Redesigning a nanobody against a bacterial type III effector

The target is a bacterial type III effector, with this sequence: MPITTFINKVKTNQSVSFDDTMHIINEHYQYTPTTFSNGLGDNSVTNAAGSNEGSCKIFAFAQLNQLDQQHTLNLFGDFYHQDVLNDPDGNDHQNIRNFMQYGWEGIQFSETNSLRLK

The starting nanobody, numbered sequentially along the chain, is: EVQLVESGGGLVQPGGSLRLSCAASGFTFRYYDMGWFRQAPGQEREFVAWISSSGSGTYYSDSAKGRFTISRDNAKNTVYLQMNSLKPEDTGVYFCAKPKGIDSPRGGLVSWGQGTQVTVSS

Nothing here rests on measurement; every structure and every effect is predicted.

We begin with Tyr31→Phe + Gly57→Trp + Pro105→Leu. Predicted binding to the target is higher, and this becomes the reference, the best design so far, on which we build. Binder residue 31 gives up a hydrogen bond to the target's Asp19 but still rests against Phe18, Asp19 and Phe79 there. Where glycine only grazed the target's Gly50, tryptophan lies against its Pro33 and Glu53. Leucine loses the proline's contact with the target's Val45. The added aromatic surface may be what helps, but this trial alone cannot separate the three changes.

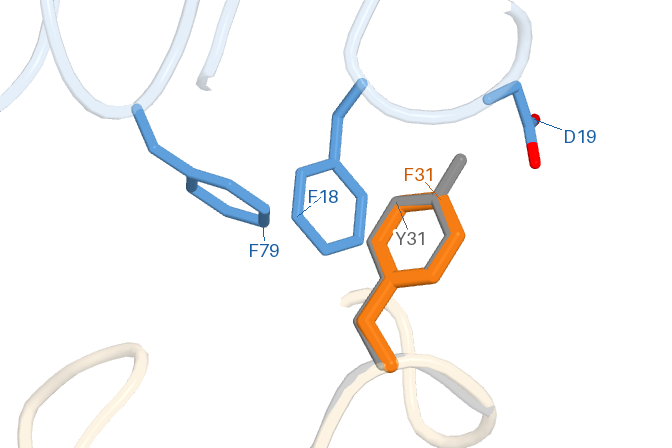
Tyr31→Phe, with the old side chain in gray, the new one in orange, and the target's Phe18, Asp19 and Phe79 in blue. Here and below, any dashes link polar atoms that lie close in one sampled model; the text follows the consensus of the predictions, so the two can differ.

Next comes Trp57→Met, in CDR2. Computationally, this binder compares unfavorably with the reference. Methionine still reaches the target's Pro33 but no longer covers its Glu53. A thin, flexible chain is probably a poor substitute for a broad ring that can span both, and we keep the tryptophan.

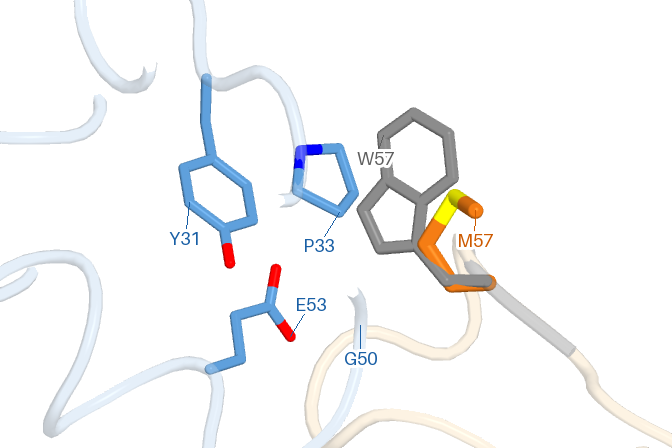
Trp57→Met beside the target's Tyr31, Pro33, Gly50 and Glu53.

With Phe31→Leu + Trp50→Ser + Trp57→Thr, the binder is predicted to hold the target far less firmly. Three aromatic side chains go at once: one from the target's Phe18 and Phe79, one from its Ser51, and one from its Pro33 and Glu53. No reliable arrangement of the complex emerges. Lost packing surface is a reasonable guess, though we cannot divide up the blame.

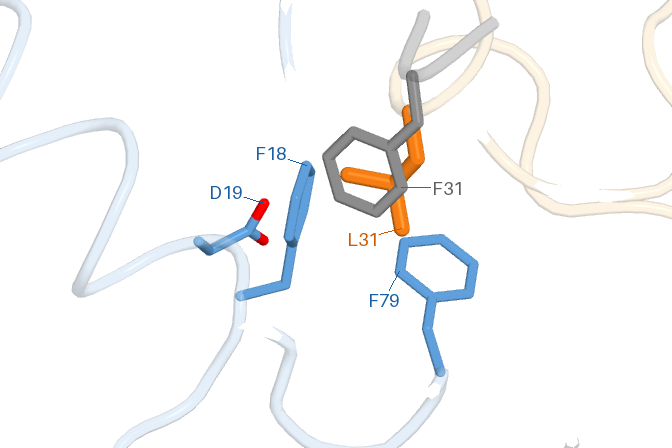
Phe31→Leu beside the target's Phe18, Asp19 and Phe79.

For Phe31→Asp, in CDR1, computed binding is much lower. The ring sat against the target's Phe18, Asp19 and Phe79, and the variant cannot be placed with any certainty. We can infer a double penalty, since aspartate would take hydrophobic cover away from two phenylalanines and bring a negative charge up to another aspartate.

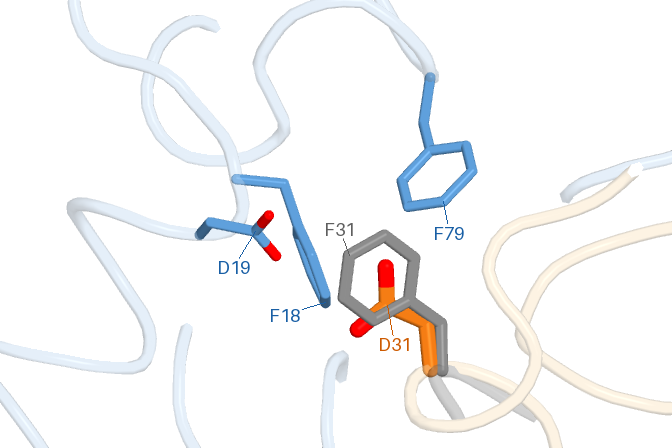
Phe31→Asp with the target's Phe18, Asp19 and Phe79.

Now take Ser56→Glu, in CDR2. In the calculation, this binder compares favorably with the reference. The serine had no lasting contact with the target, and the glutamate ends up near the target's Glu53. We would ordinarily expect like charges to repel, so the contacts do not explain the gain. Glu56 is carried forward into the new reference.

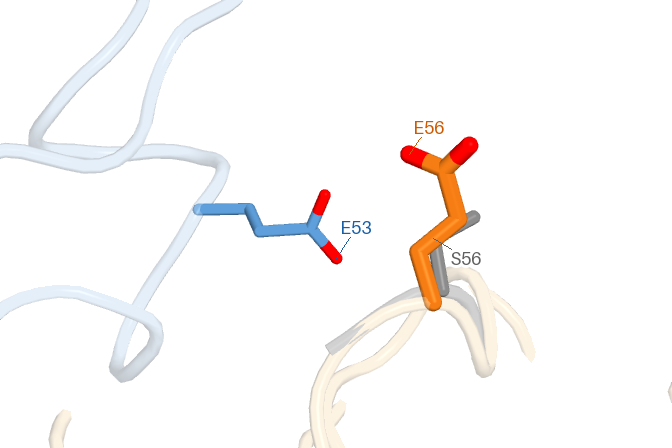
Ser56→Glu near the target's Glu53.

With Ile102→Val, in CDR3, the modelled grip on the target is far weaker. Isoleucine leans on the target's Phe79, while its backbone hydrogen-bonds to the target's Asn52 and His93. Valine keeps all of that, and even adds packing with the target's Phe18 and Phe76 and a backbone bond to its Ser55. Removing a single carbon is costly here, for reasons the contacts do not reveal.

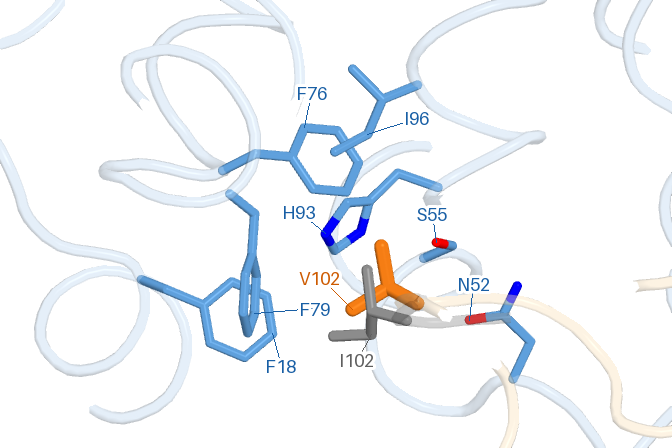
Ile102→Val among the target's Phe18, Asn52, Ser55, Phe76, Phe79 and His93.

For Arg30→Ser, back in CDR1, predicted binding drops sharply. The arginine forms a salt bridge with the target's Asp19, and serine has neither the charge nor the reach to do the same. The variant has no trustworthy pose, which suggests that this charge pair helps anchor the loop.

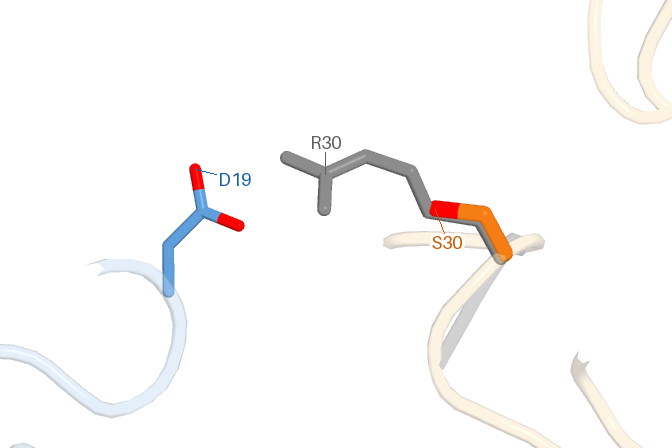
Arg30→Ser near the target's Asp19, with the variant laid onto the earlier design's pose.

Computationally, the binder carrying Asp33→Ile fares far worse than the reference. This CDR1 aspartate hydrogen-bonds to the backbone of the target's Asn52. Isoleucine, with no polar group, simply rests on the target's Ser51. Over in CDR2, the binder's Ser52 and the backbone of its Ser54 also lose bonds to the target's Glu53. Position 33 seems to need a side chain that can hydrogen-bond.

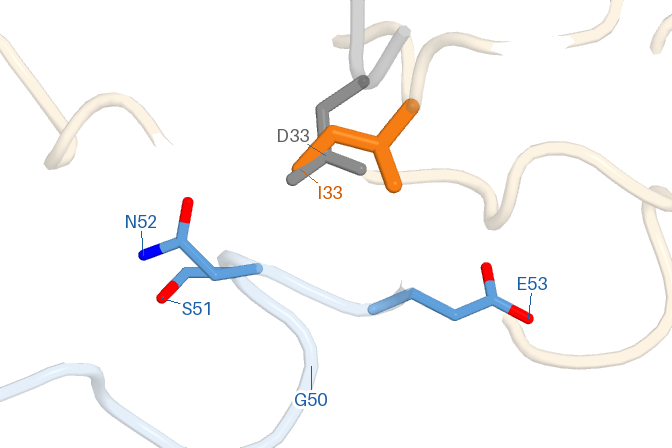
Asp33→Ile beside the target's Gly50, Ser51, Asn52 and Glu53.

With Asp103→Tyr, in CDR3, the binder is expected to hold on much less firmly. The aspartate nestles against the target's His93 and Gln94, bonding to the backbone of both and to the backbone and side chain of its Asn95. The tyrosine variant finds no convincing placement. A bulky, neutral ring is presumably ill suited to so closely fitted a polar site.

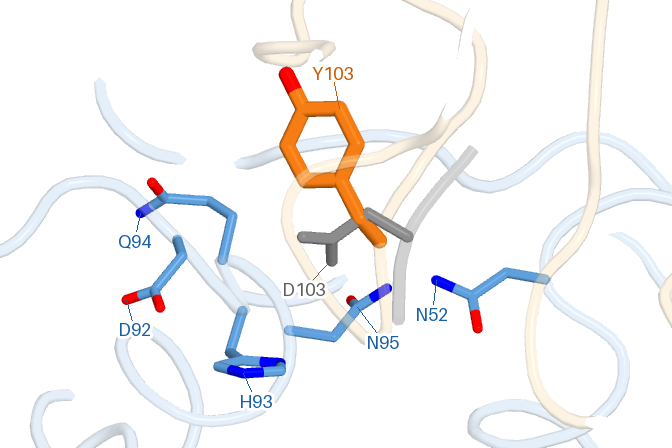
Asp103→Tyr with the target's Asn52, Asp92, His93, Gln94 and Asn95.

For Asp103→Asn, computed binding is again much lower, and again there is no dependable structure. Asparagine is almost the same size as aspartate, so bulk cannot be the whole story. Both replacements remove the charge, and the likely lesson is that the target's backbone from His93 to Asn95 prefers a carboxylate, an excellent acceptor for backbone NH groups.

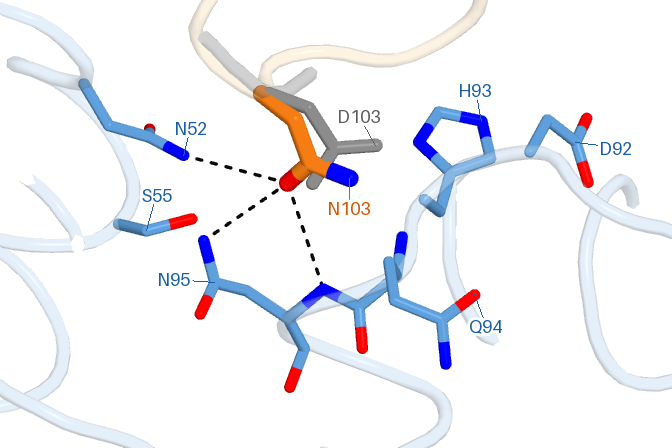
Asp103→Asn with the target's Asn52, Ser55, His93, Gln94 and Asn95.

We turn to Ser54→Asn, in CDR2, which the prediction puts far behind the reference. The serine uses both its backbone and its hydroxyl to bond to the target's Glu53. Asparagine can donate hydrogen bonds too, but its longer side chain may not suit that spacing. The variant's pose is too uncertain for us to check.

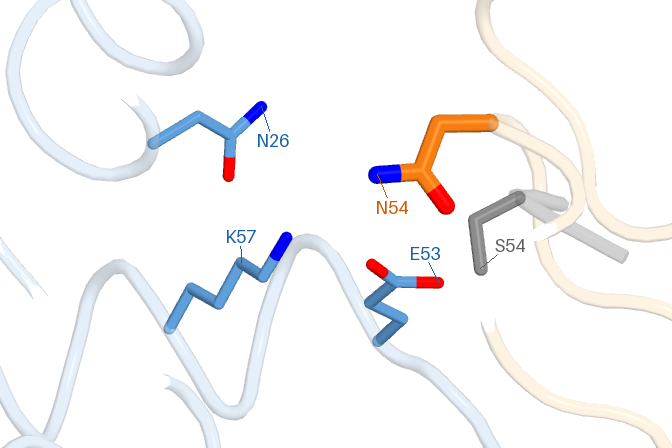
Ser54→Asn near the target's Asn26, Glu53 and Lys57.

With Trp57→Phe, the modelled binder holds the target less firmly. Like methionine, phenylalanine keeps the contact with the target's Pro33 and loses the one with its Glu53. Being aromatic is apparently not enough, and the larger double ring of tryptophan seems to be what bridges this surface.

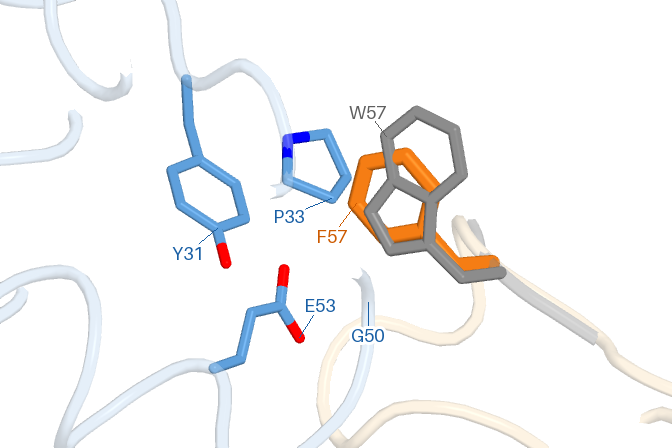
Trp57→Phe beside the target's Tyr31, Pro33, Gly50 and Glu53.

For Asp33→Lys, predicted binding is lower. In place of the bond to the backbone of the target's Asn52, lysine bonds to that residue's side chain and to the backbone of the target's Ser51, which it also lies against. Meanwhile the binder's Asp103 trades contacts with the target's His93 for others nearby. Reversing the charge costs less than isoleucine did, perhaps because lysine can still make hydrogen bonds.

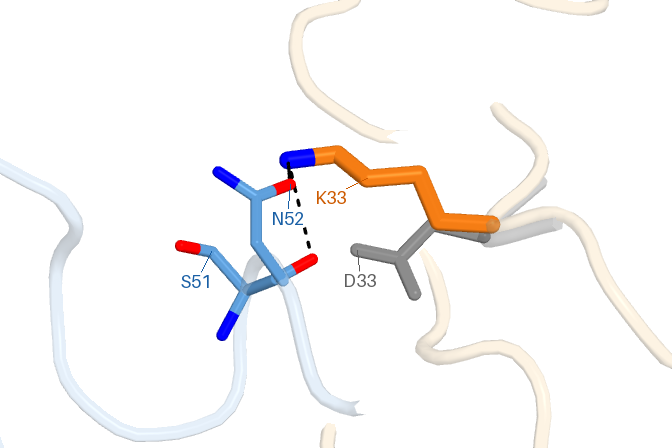
Asp33→Lys beside the target's Ser51 and Asn52.

Computationally, the binder carrying Arg30→Tyr + Phe31→Lys + Ile102→Val compares very unfavorably with the reference, and it settles into no clear pose. The changes remove the salt bridge to the target's Asp19, put a charge where a ring met its Phe18 and Phe79, and repeat a valine that was costly alone. Any or all of them could contribute.

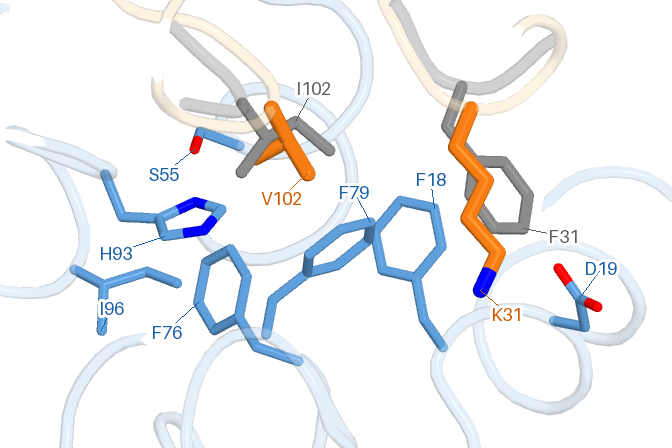
Ile102→Val and Phe31→Lys among the target's Phe18, Asp19, Phe76, Phe79 and His93.

With Phe31→Tyr + Ser53→Asp + Trp57→Gly, the predicted hold is far looser. Two changes restore starting residues, at the cost of the tryptophan's packing. The other replaces a serine that bonds to the target's Glu53, through both backbone and hydroxyl, with an acid that could repel it. Without a reliable structure, and with the changes made together, these remain possibilities.

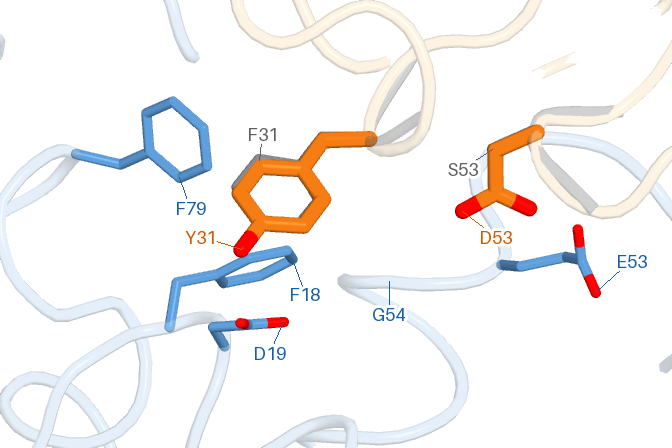
Phe31→Tyr and Ser53→Asp near the target's Phe18, Asp19, Glu53 and Phe79, with the variant laid onto the earlier design's pose.

For Asp33→Glu, computed binding is much higher, and we have a new reference. Glutamate keeps the bond to the backbone of the target's Asn52 and adds both a hydrogen bond and packing with its Ser51. In CDR3, the binder's Ile102 now touches the target's Gly54, and the binder's Ser104 bonds to the target's Asn47. The extra methylene plausibly lets the same carboxylate reach further into this loop.

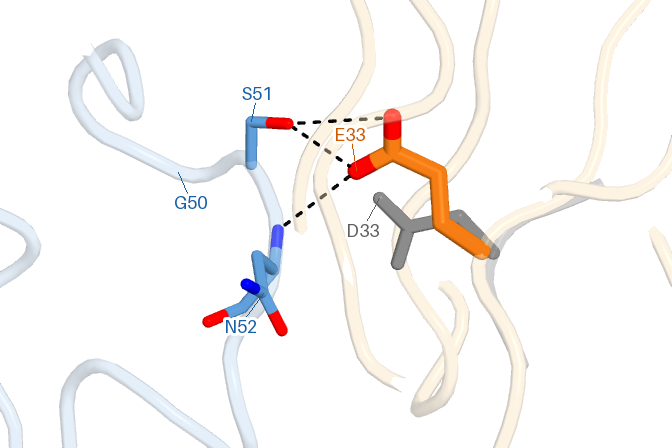
Asp33→Glu beside the target's Gly50, Ser51 and Asn52.

In the calculation, the binder carrying Tyr32→Val falls short of that reference. This CDR1 tyrosine lies against the target's Phe79, whereas valine makes no persistent contact, probably because it is too short. The binder's Ile102 also slips off the target's Gly54. A new backbone bond between the binder's Lys100 and the target's His93 does not appear to compensate.

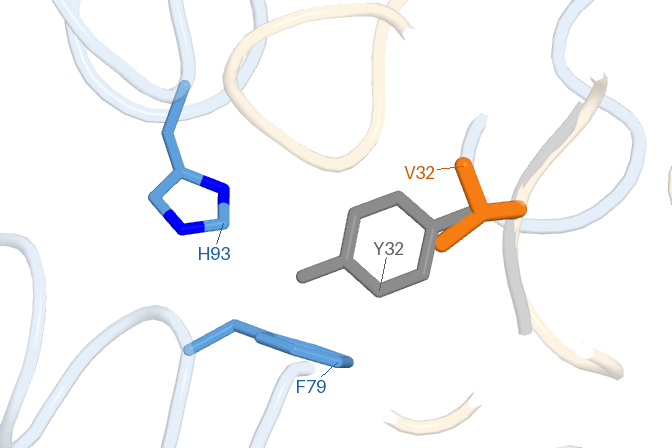
Tyr32→Val near the target's Phe79 and His93.

With Trp57→Gly alone, the binder is predicted to hold the target far less firmly. Glycine replaces none of the packing on the target's Pro33, Gly50 and Glu53, and the nanobody shifts. Its Arg30 loses the salt bridge, and its Phe31 leaves the target's Phe18 and Phe79 for Met22 and His23. So the tryptophan seems to help position the whole binder.

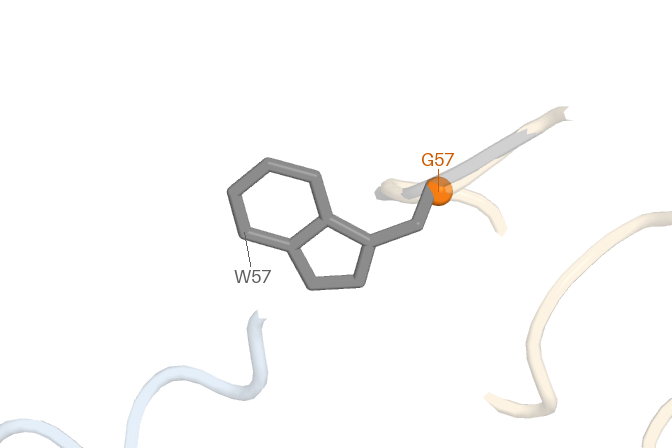
Trp57→Gly, with the old binder laid onto the new pose and no target residue close enough to draw.

For Ser104→Trp, in CDR3, modelled binding is much lower. Serine's hydrogen bonds to the target's Asn47 and Ser51 give way to a bond from the tryptophan's backbone to the target's Asn52. Again the nanobody moves, pulling its Arg30 off the target's Asp19 and its Phe31 off the target's Phe18 and Phe79. There is probably too little room here for a large ring.

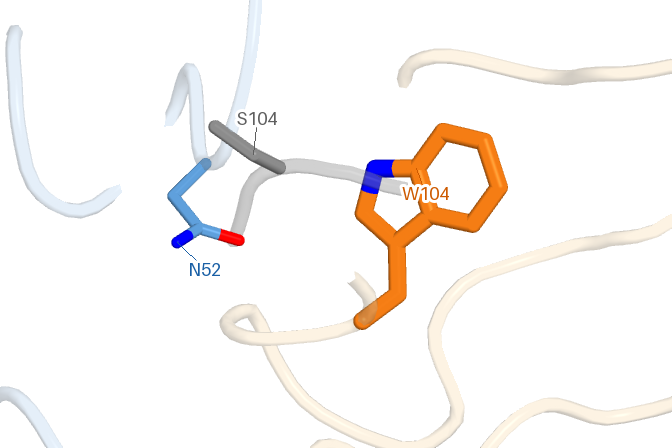
Ser104→Trp near the target's Asn52, with the old binder laid onto the new pose.

The best design overall carries Tyr31→Phe + Asp33→Glu + Ser56→Glu + Gly57→Trp + Pro105→Leu. It is predicted to bind far better than the starting nanobody, through a confidently modelled interface. Its sequence is: EVQLVESGGGLVQPGGSLRLSCAASGFTFRFYEMGWFRQAPGQEREFVAWISSSGEWTYYSDSAKGRFTISRDNAKNTVYLQMNSLKPEDTGVYFCAKPKGIDSLRGGLVSWGQGTQVTVSS

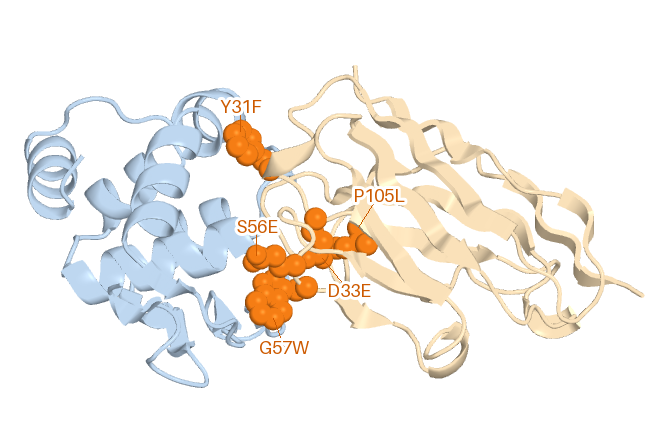
The final complex, with the target in pale blue, the binder in pale orange, and side chains that differ from the start as orange spheres.

So what does this target want from a binder? Around its Phe18 and Phe79, the predictions favor hydrophobic cover from the binder's Phe31, Tyr32 and Ile102, with Arg30 alongside to pair with the target's Asp19. Around the target's Glu53, they favor small hydrogen-bond donors, the serines at binder positions 52 to 54, and a tryptophan at 57 that extends to the target's Pro33. They also favor two carboxylates directed at the target's backbone: the binder's Glu33 at Asn52, and its Asp103 at His93 to Asn95. The binder's small, polar Ser104 suits the site by the target's Asn47 and Ser51. Its Glu56 helps for no evident reason, and its Leu105 is never tested alone.

The predictions argue against shrinking binder residues 32, 57 or 102, removing the charge at 30 or 103, putting an acid at 31 or a purely hydrophobic side chain at 33, and enlarging the serines at 54 or 104. Even close chemical relatives need testing, since one carbon fewer at 102 brings a large predicted loss, and one more at 33 a large predicted gain.